# A nanobody against a CopG family transcriptional regulator

The starting design is a nanobody that lies across helices of its target, a CopG family transcriptional regulator, and reaches an adjoining loop. Every structure and outcome described here, however plausible, is computed rather than measured.

Target sequence: MNRKIGIVGIIVAERNKNAPLVNQILSEHAEIILARMGIPQKETDTGFISLFVEGNTDRIGSLTGKLGMIKGVTVKSLLISEKEKK

Starting nanobody: EVQLVESGGGQVETGGSLRLSCQASGSLSDLHGVAWFRQRPGKEREFVATIRISDGSTTYGSSVKGRFTISRDNAKSTVYLQMNSLKPEDTAVYYCYALSDSGPSWGQGTQVTVSS

Folding the sequences together gives this model.
Amino acid sequence: MNRKIGIVGIIVAERNKNAPLVNQILSEHAEIILARMGIPQKETDTGFISLFVEGNTDRIGSLTGKLGMIKGVTVKSLLISEKEKK
Amino acid sequence: EVQLVESGGGQVETGGSLRLSCQASGSLSDLHGVAWFRQRPGKEREFVATIRISDGSTTYGSSVKGRFTISRDNAKSTVYLQMNSLKPEDTAVYYCYALSDSGPSWGQGTQVTVSS
Repeated sequence: MNRKIGIVGIIVAERNKNAPLVNQILSEHAEIILARMGIPQKETDTGFISLFVEGNTDRIGSLTGKLGMIKGVTVKSLLISEKEKK
Repeated sequence: EVQLVESGGGQVETGGSLRLSCQASGSLSDLHGVAWFRQRPGKEREFVATIRISDGSTTYGSSVKGRFTISRDNAKSTVYLQMNSLKPEDTAVYYCYALSDSGPSWGQGTQVTVSS
């Protein structure tokens, strides 16, 4: 039905401050996260996280919406619809 | 911990409107954001709408976009969900959610029932 698959990119400014809350939100959505890659940039206190996600629109929206609330966190997604499986 | 109190739920006919309120115990400026979630009978809790406190930007679930509007009144420490063109599938317990530096907080929920 409204199932999506794709990628979610996350830029975390003020990483030392914001990473615990970001990680908590990611943990809460583990069931839709197929893979995760993170790259810290200590010189600017910034983190870059790439996710491969698969799930219904509401769960992906919960993830991106909660992350996007955090000041200093930027979230972008590229999602496509999956056909309903038999 | 931020405390959240929802109100405004009730019974309404298809096509009707309701306005939900979520009052936070402290200033909204202490929060990253506020959201509405809902739990339909027999379903898991699902995303409805968010508002980021820092700049007021909003996001909506696809099933409610165009019908529901999230807004805020900073002076009253309150976030609203205006629900228009209500349908029976909007029947659910609606929960307020807030995110602060100390983590998430949930309200206890308010029931919305949309009759045919």

Numbering runs sequentially along each chain, without an antibody scheme. Target Met69 is the hub of the site, touched by the binder's His32 in CDR1, Thr50 and Arg52 in CDR2, and Tyr97 and Leu99 in CDR3. On one side, CDR3 extends to target Leu21, Gln24 and Ile25. On the other, framework residues Phe37, Glu46 and Phe47 rest along the target helix from Asp58 to Lys66.

## CDR1 and CDR2 at the end of the helix

The first step is R52N in CDR2, where the arginine hydrogen-bonds to the backbone of target Gly68 and leans on Met69. The variant scores far below the starting design, and no reliable pose emerges. In this setting, the shorter asparagine may be unable to replace the arginine's contacts.

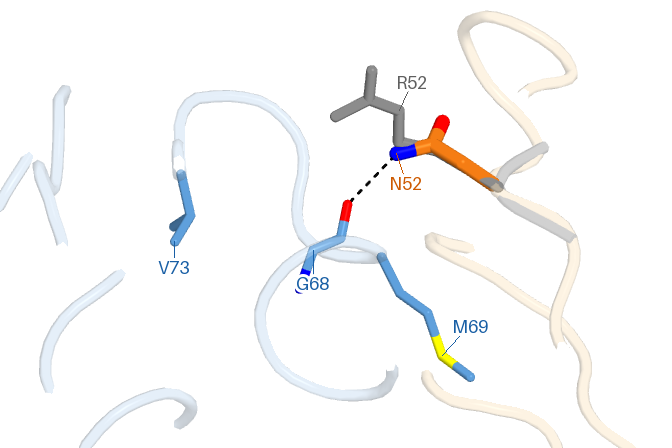
R52N beside target Gly68, Met69 and Val73, with the old side chain in gray, the new one in orange and target residues in blue. These views use one predicted model apiece and draw its polar contacts as dashes; the text counts only contacts that most of the models share.

T50G removes a CDR2 side chain that lies against target Gly65 and Met69. The mutation is computed to be favorable, and the variant becomes the current lead. Gly50 makes no stable contact itself, but binder Ala35 now meets target Met69, Glu44 reaches target Arg59, and Phe47 trades target Ser62 for Gly65, while binder His32 leaves Met69. Removing the threonine probably lets the surfaces settle together differently.

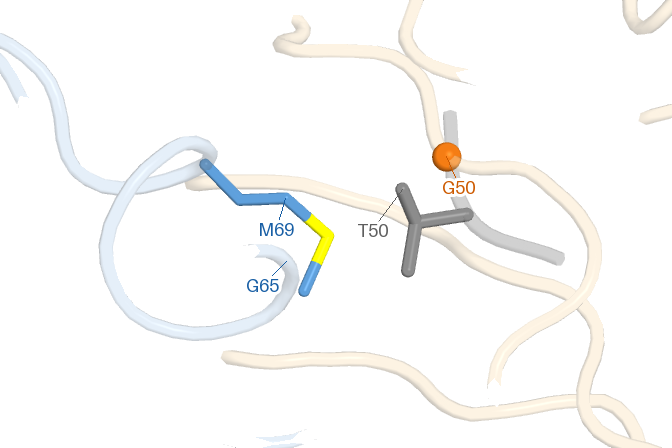
T50G with target Gly65 and Met69.

In CDR1, H32Y replaces a histidine that now touches target Leu21 and Ile70 and hydrogen-bonds to the backbone of Lys71. It comes out far behind in the prediction, with no dependable placement. The larger tyrosine ring likely cannot reproduce the histidine's hydrogen-bond geometry.

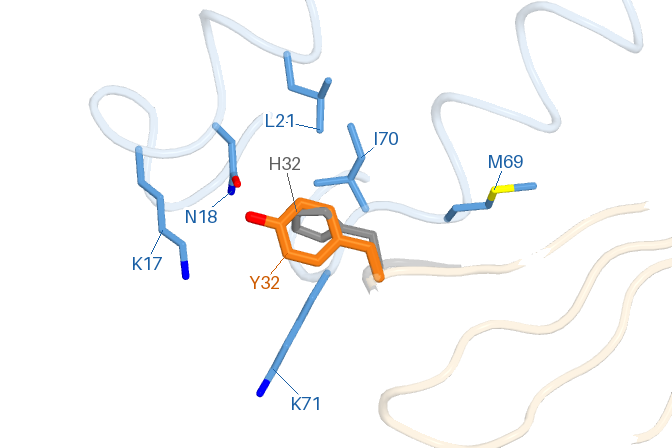
H32Y among target Leu21, Ile70, Lys71 and their neighbors.

R52L puts leucine in place of the arginine, which in the current lead bonds to the backbone of target Gly68 and Val73 and contacts Met69. This variant is far inferior by the score, and its pose is uncertain. Leucine's side chain cannot donate hydrogen bonds, which may leave that stretch of backbone without a partner.

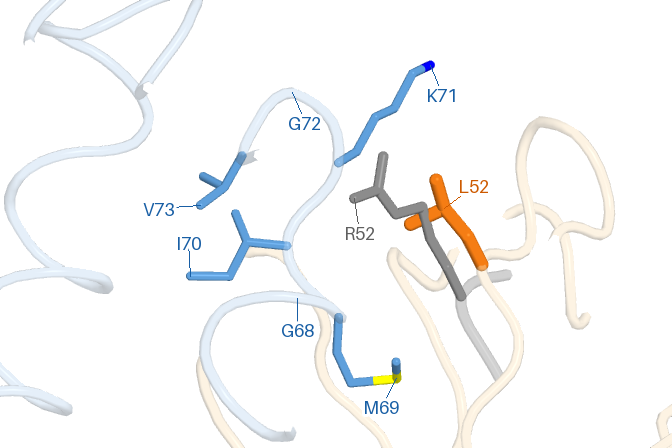
R52L along target Gly68 to Val73.

The next step applies R52N to the Gly50 design, replacing the same links to target Gly68, Met69 and Val73. It scores far below the current lead and yields no trustworthy complex. Glycine at position 50 is apparently not enough to accommodate the swap.

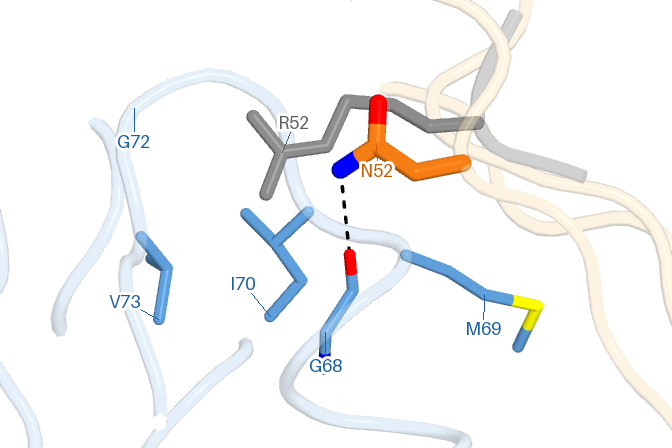
R52N near target Gly68, Met69, Ile70 and Val73.

## The side chains around target Met69

L99I changes the branching of a CDR3 residue seated against target Leu21, Ile25, Met69 and Ile70. The variant comes out ahead in the prediction, so Ile99 is carried forward with Gly50. The isoleucine contacts target Leu21, Lys66 and Met69, while binder Glu44 loses touch with Arg59. Its shape may suit this nonpolar patch better, though the contacts alone do not explain the gain.

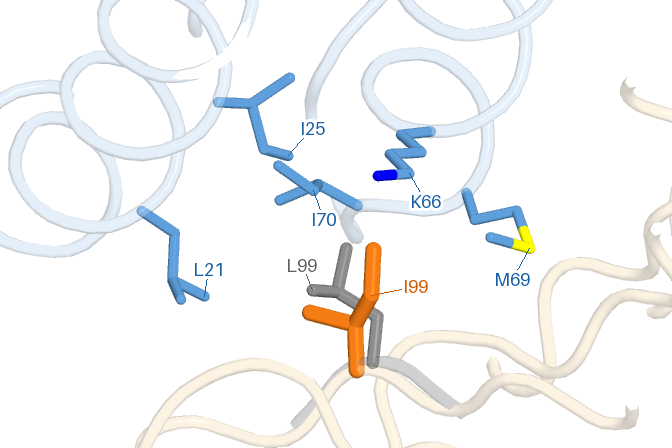
L99I with target Leu21, Ile25, Lys66, Met69 and Ile70.

G50L and Y97K arrive together. Binder Gly50 only grazes target Met69, whereas Tyr97 lies against Lys66 and Met69. The pair is computed to be strongly unfavorable, leaving no clear pose. Leucine may overfill the space opened at position 50, and lysine trades an aromatic ring for a positive charge beside target Lys66. Either or both could be responsible.

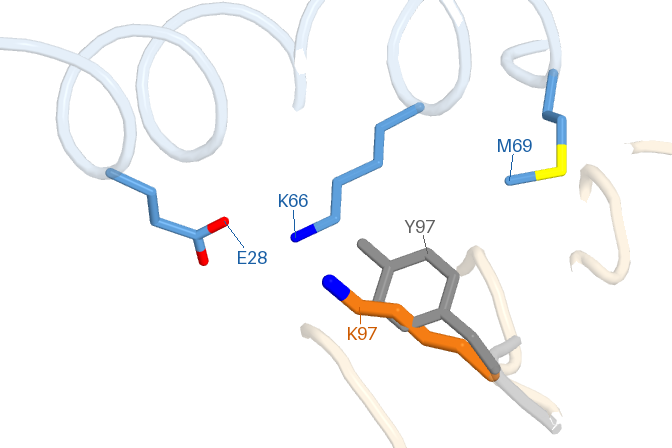
Y97K near target Glu28, Lys66 and Met69, with the variant laid onto the earlier design's pose.

Another paired step combines R52N with Y97W. Beforehand, the arginine touches target Met69 and bonds to the backbone of Ile70 and Val73, and the tyrosine rests on Lys66 and Met69. The variant is superior by the score, and both mutations join the current lead.

Asn52 hydrogen-bonds to the backbone of target Gly68 and Ile70, and Trp97 keeps the tyrosine's partners. Binder Gly33 gains a backbone-to-backbone hydrogen bond with target Met69, His32 adds packing against target Lys71, and Ile99 exchanges target Lys66 for Ile25. Binder Ala35 draws away from Met69. A broader ring and a shorter polar side chain may together let the backbones meet. Neither mutation can be credited alone, and the contrast with the earlier R52N steps could reflect Trp97, Ile99 or both.

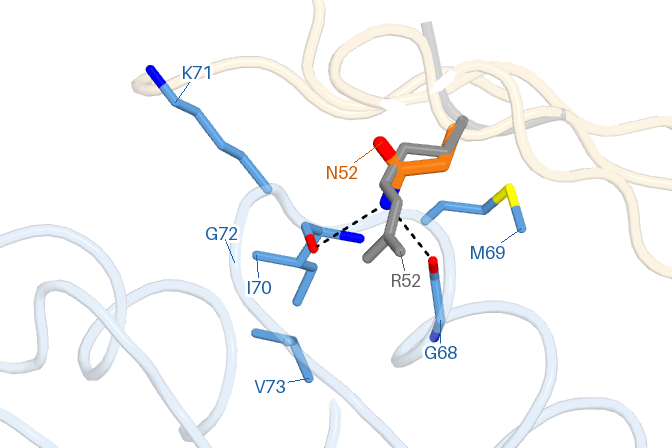
R52N against target Gly68 through Val73.

## CDR3 and CDR1 near target Leu21

G103M adds a long side chain to a CDR3 glycine that just brushes target Leu21 and Gln24. The result is far inferior by the score, and the nanobody cannot be placed with confidence. There may be too little room, or the loop may need a backbone shape that favors glycine.

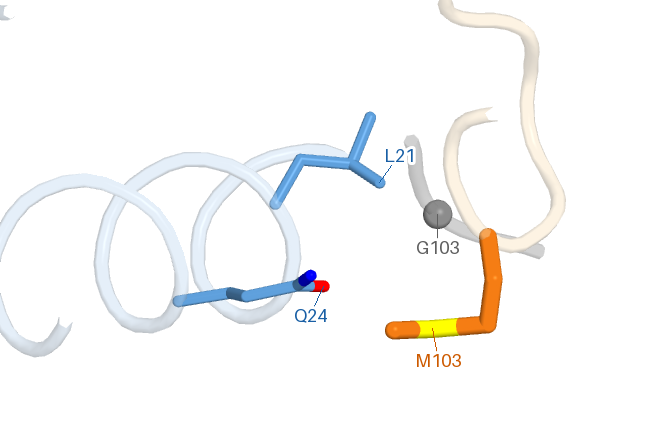
G103M with target Leu21 and Gln24.

Nearby, D101R reverses the charge of an aspartate in marginal contact with target Lys17 and Leu21. It scores about level with the current lead and is not kept. The arginine only skims Leu21, suggesting that charge matters little at this peripheral position.

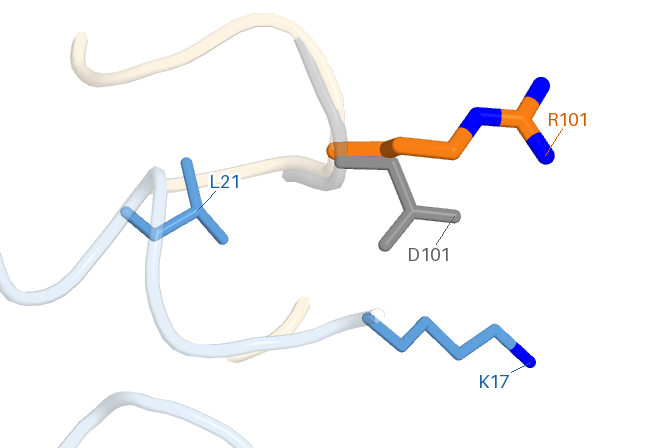
D101R with target Lys17 and Leu21.

H32Y is now made in the current lead, whose histidine nestles against target Leu21, Ile70 and Lys71 and bonds to the Lys71 backbone. The mutation is computed to be highly unfavorable, again without a credible pose. The intervening changes seem to have made this site no more hospitable to tyrosine.

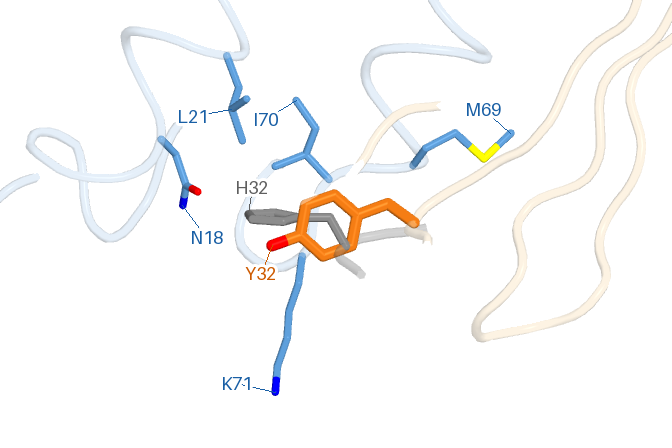
H32Y beside target Asn18, Leu21, Met69, Ile70 and Lys71.

G103L places a branched side chain where glycine lightly meets target Leu21 and Gln24. The variant scores far below the current lead. Leu103 hardly reaches Gln24, and although binder Asp101 gains a salt bridge to target Lys17, Ile99 loses target Ile25. As with methionine, added bulk may disturb CDR3 while offering little packing in return.

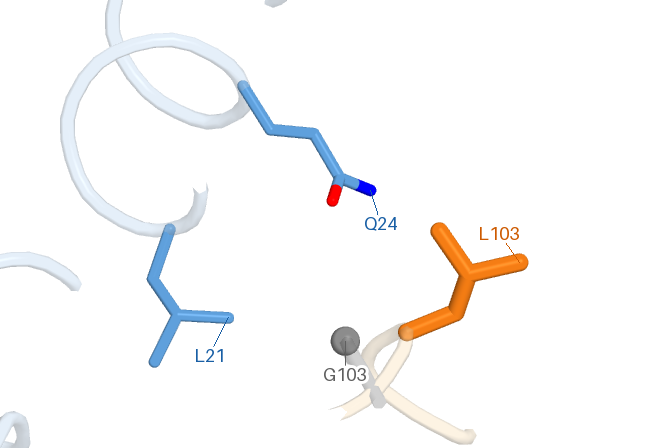
G103L with target Leu21 and Gln24.

## The nonpolar patch and its borders

A35L and I99S together alter a CDR1 alanine at the fringe of target Met69 and the isoleucine covering target Leu21, Ile25, Met69 and Ile70. The prediction puts this pair far behind, with no well-defined complex. Small, polar serine probably leaves the patch poorly covered, but crowding by Leu35 could also contribute.

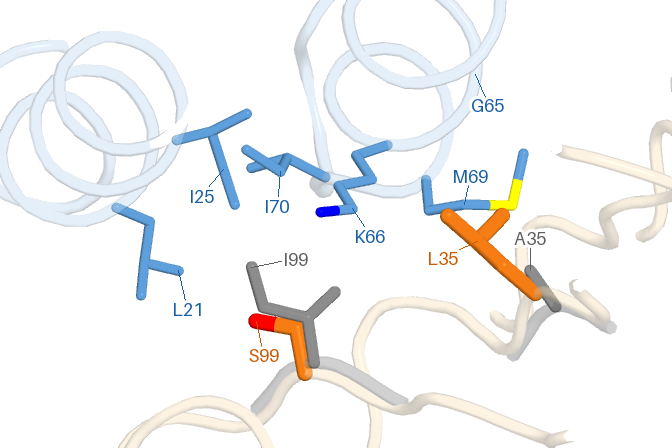
I99S and A35L near target Leu21, Ile25, Met69 and Ile70, with the variant laid onto the earlier design's pose.

In CDR2, I51L exchanges an isoleucine that scarcely contacts target Met69. The change is computed to be roughly neutral, and Ile51 stays. Leucine is just as marginal to Met69, which likely explains the indifference.

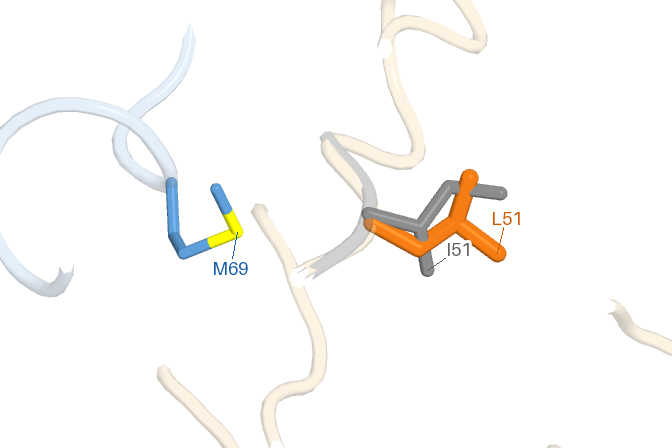
I51L with target Met69.

I99W introduces a large aromatic ring where isoleucine fits against target Leu21, Ile25, Met69 and Ile70. By the score it is greatly inferior, and its placement is unresolved. Nonpolar character alone appears insufficient, since tryptophan is probably too large for the space.

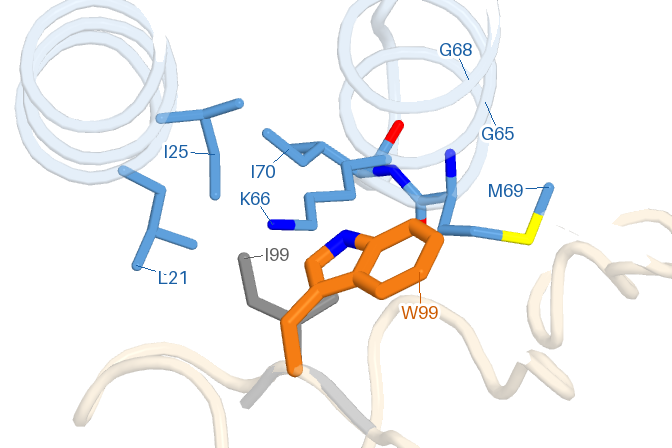
I99W near target Leu21, Ile25, Met69 and Ile70, with the variant laid onto the earlier design's pose.

H32A removes the ring that contacts target Leu21, Ile70 and Lys71 and bonds to the Lys71 backbone. The variant comes out far behind in the prediction, with no reliable pose. Taken with the tyrosine results, this suggests that histidine supplies a particular combination of size and hydrogen bonding.

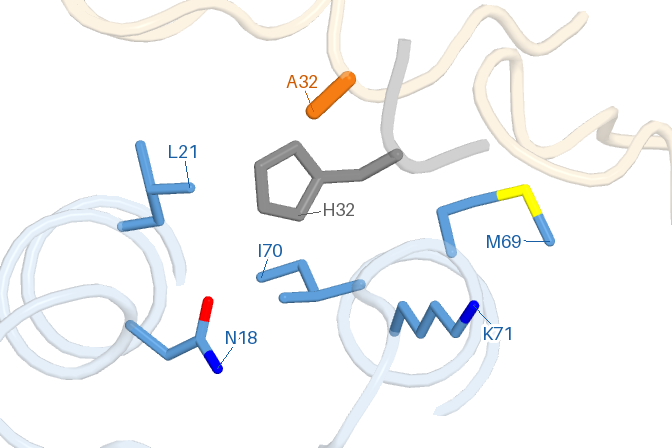
H32A beside target Asn18, Leu21, Met69, Ile70 and Lys71.

## The interface as a whole

The best design carries T50G, R52N, Y97W and L99I. It scores far above the start, and its interface is predicted with confidence. In this model, binder Ser54 also touches target Lys71, and binder Glu44 forms a salt bridge with target Arg59.

Final nanobody: EVQLVESGGGQVETGGSLRLSCQASGSLSDLHGVAWFRQRPGKEREFVAGINISDGSTTYGSSVKGRFTISRDNAKSTVYLQMNSLKPEDTAVYYCWAISDSGPSWGQGTQVTVSS

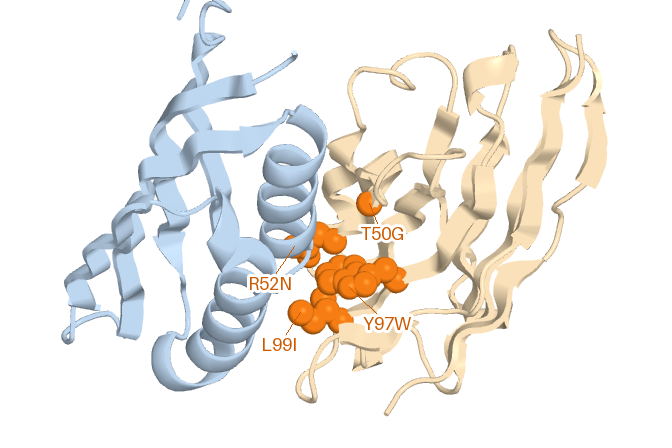
The final complex, with the target in pale blue, the binder in pale orange and the side chains that differ from the start as orange spheres.

The predictions favor a binder that surrounds target Met69 with nonpolar side chains and hydrogen-bonds to the backbone from Gly68 to Lys71. On the binder, that means a medium-sized aliphatic residue at 99, preferably isoleucine, an aromatic ring at 97 and histidine at 32. Position 52 calls for a hydrogen-bond donor, with asparagine favored only in the company of Trp97 and Ile99. Glycine is preferred at 50 and 103, while Phe37 and Phe47, never varied here, lie along the target helix.

The predictions argue against tyrosine or alanine at 32, leucine at 52, tryptophan at 99 and bulk at 103. They also disfavor Leu50 with Lys97, and Leu35 with Ser99, though these are judged only as pairs. Positions 51 and 101 hardly engage the target, and the mutations tried there make little computed difference.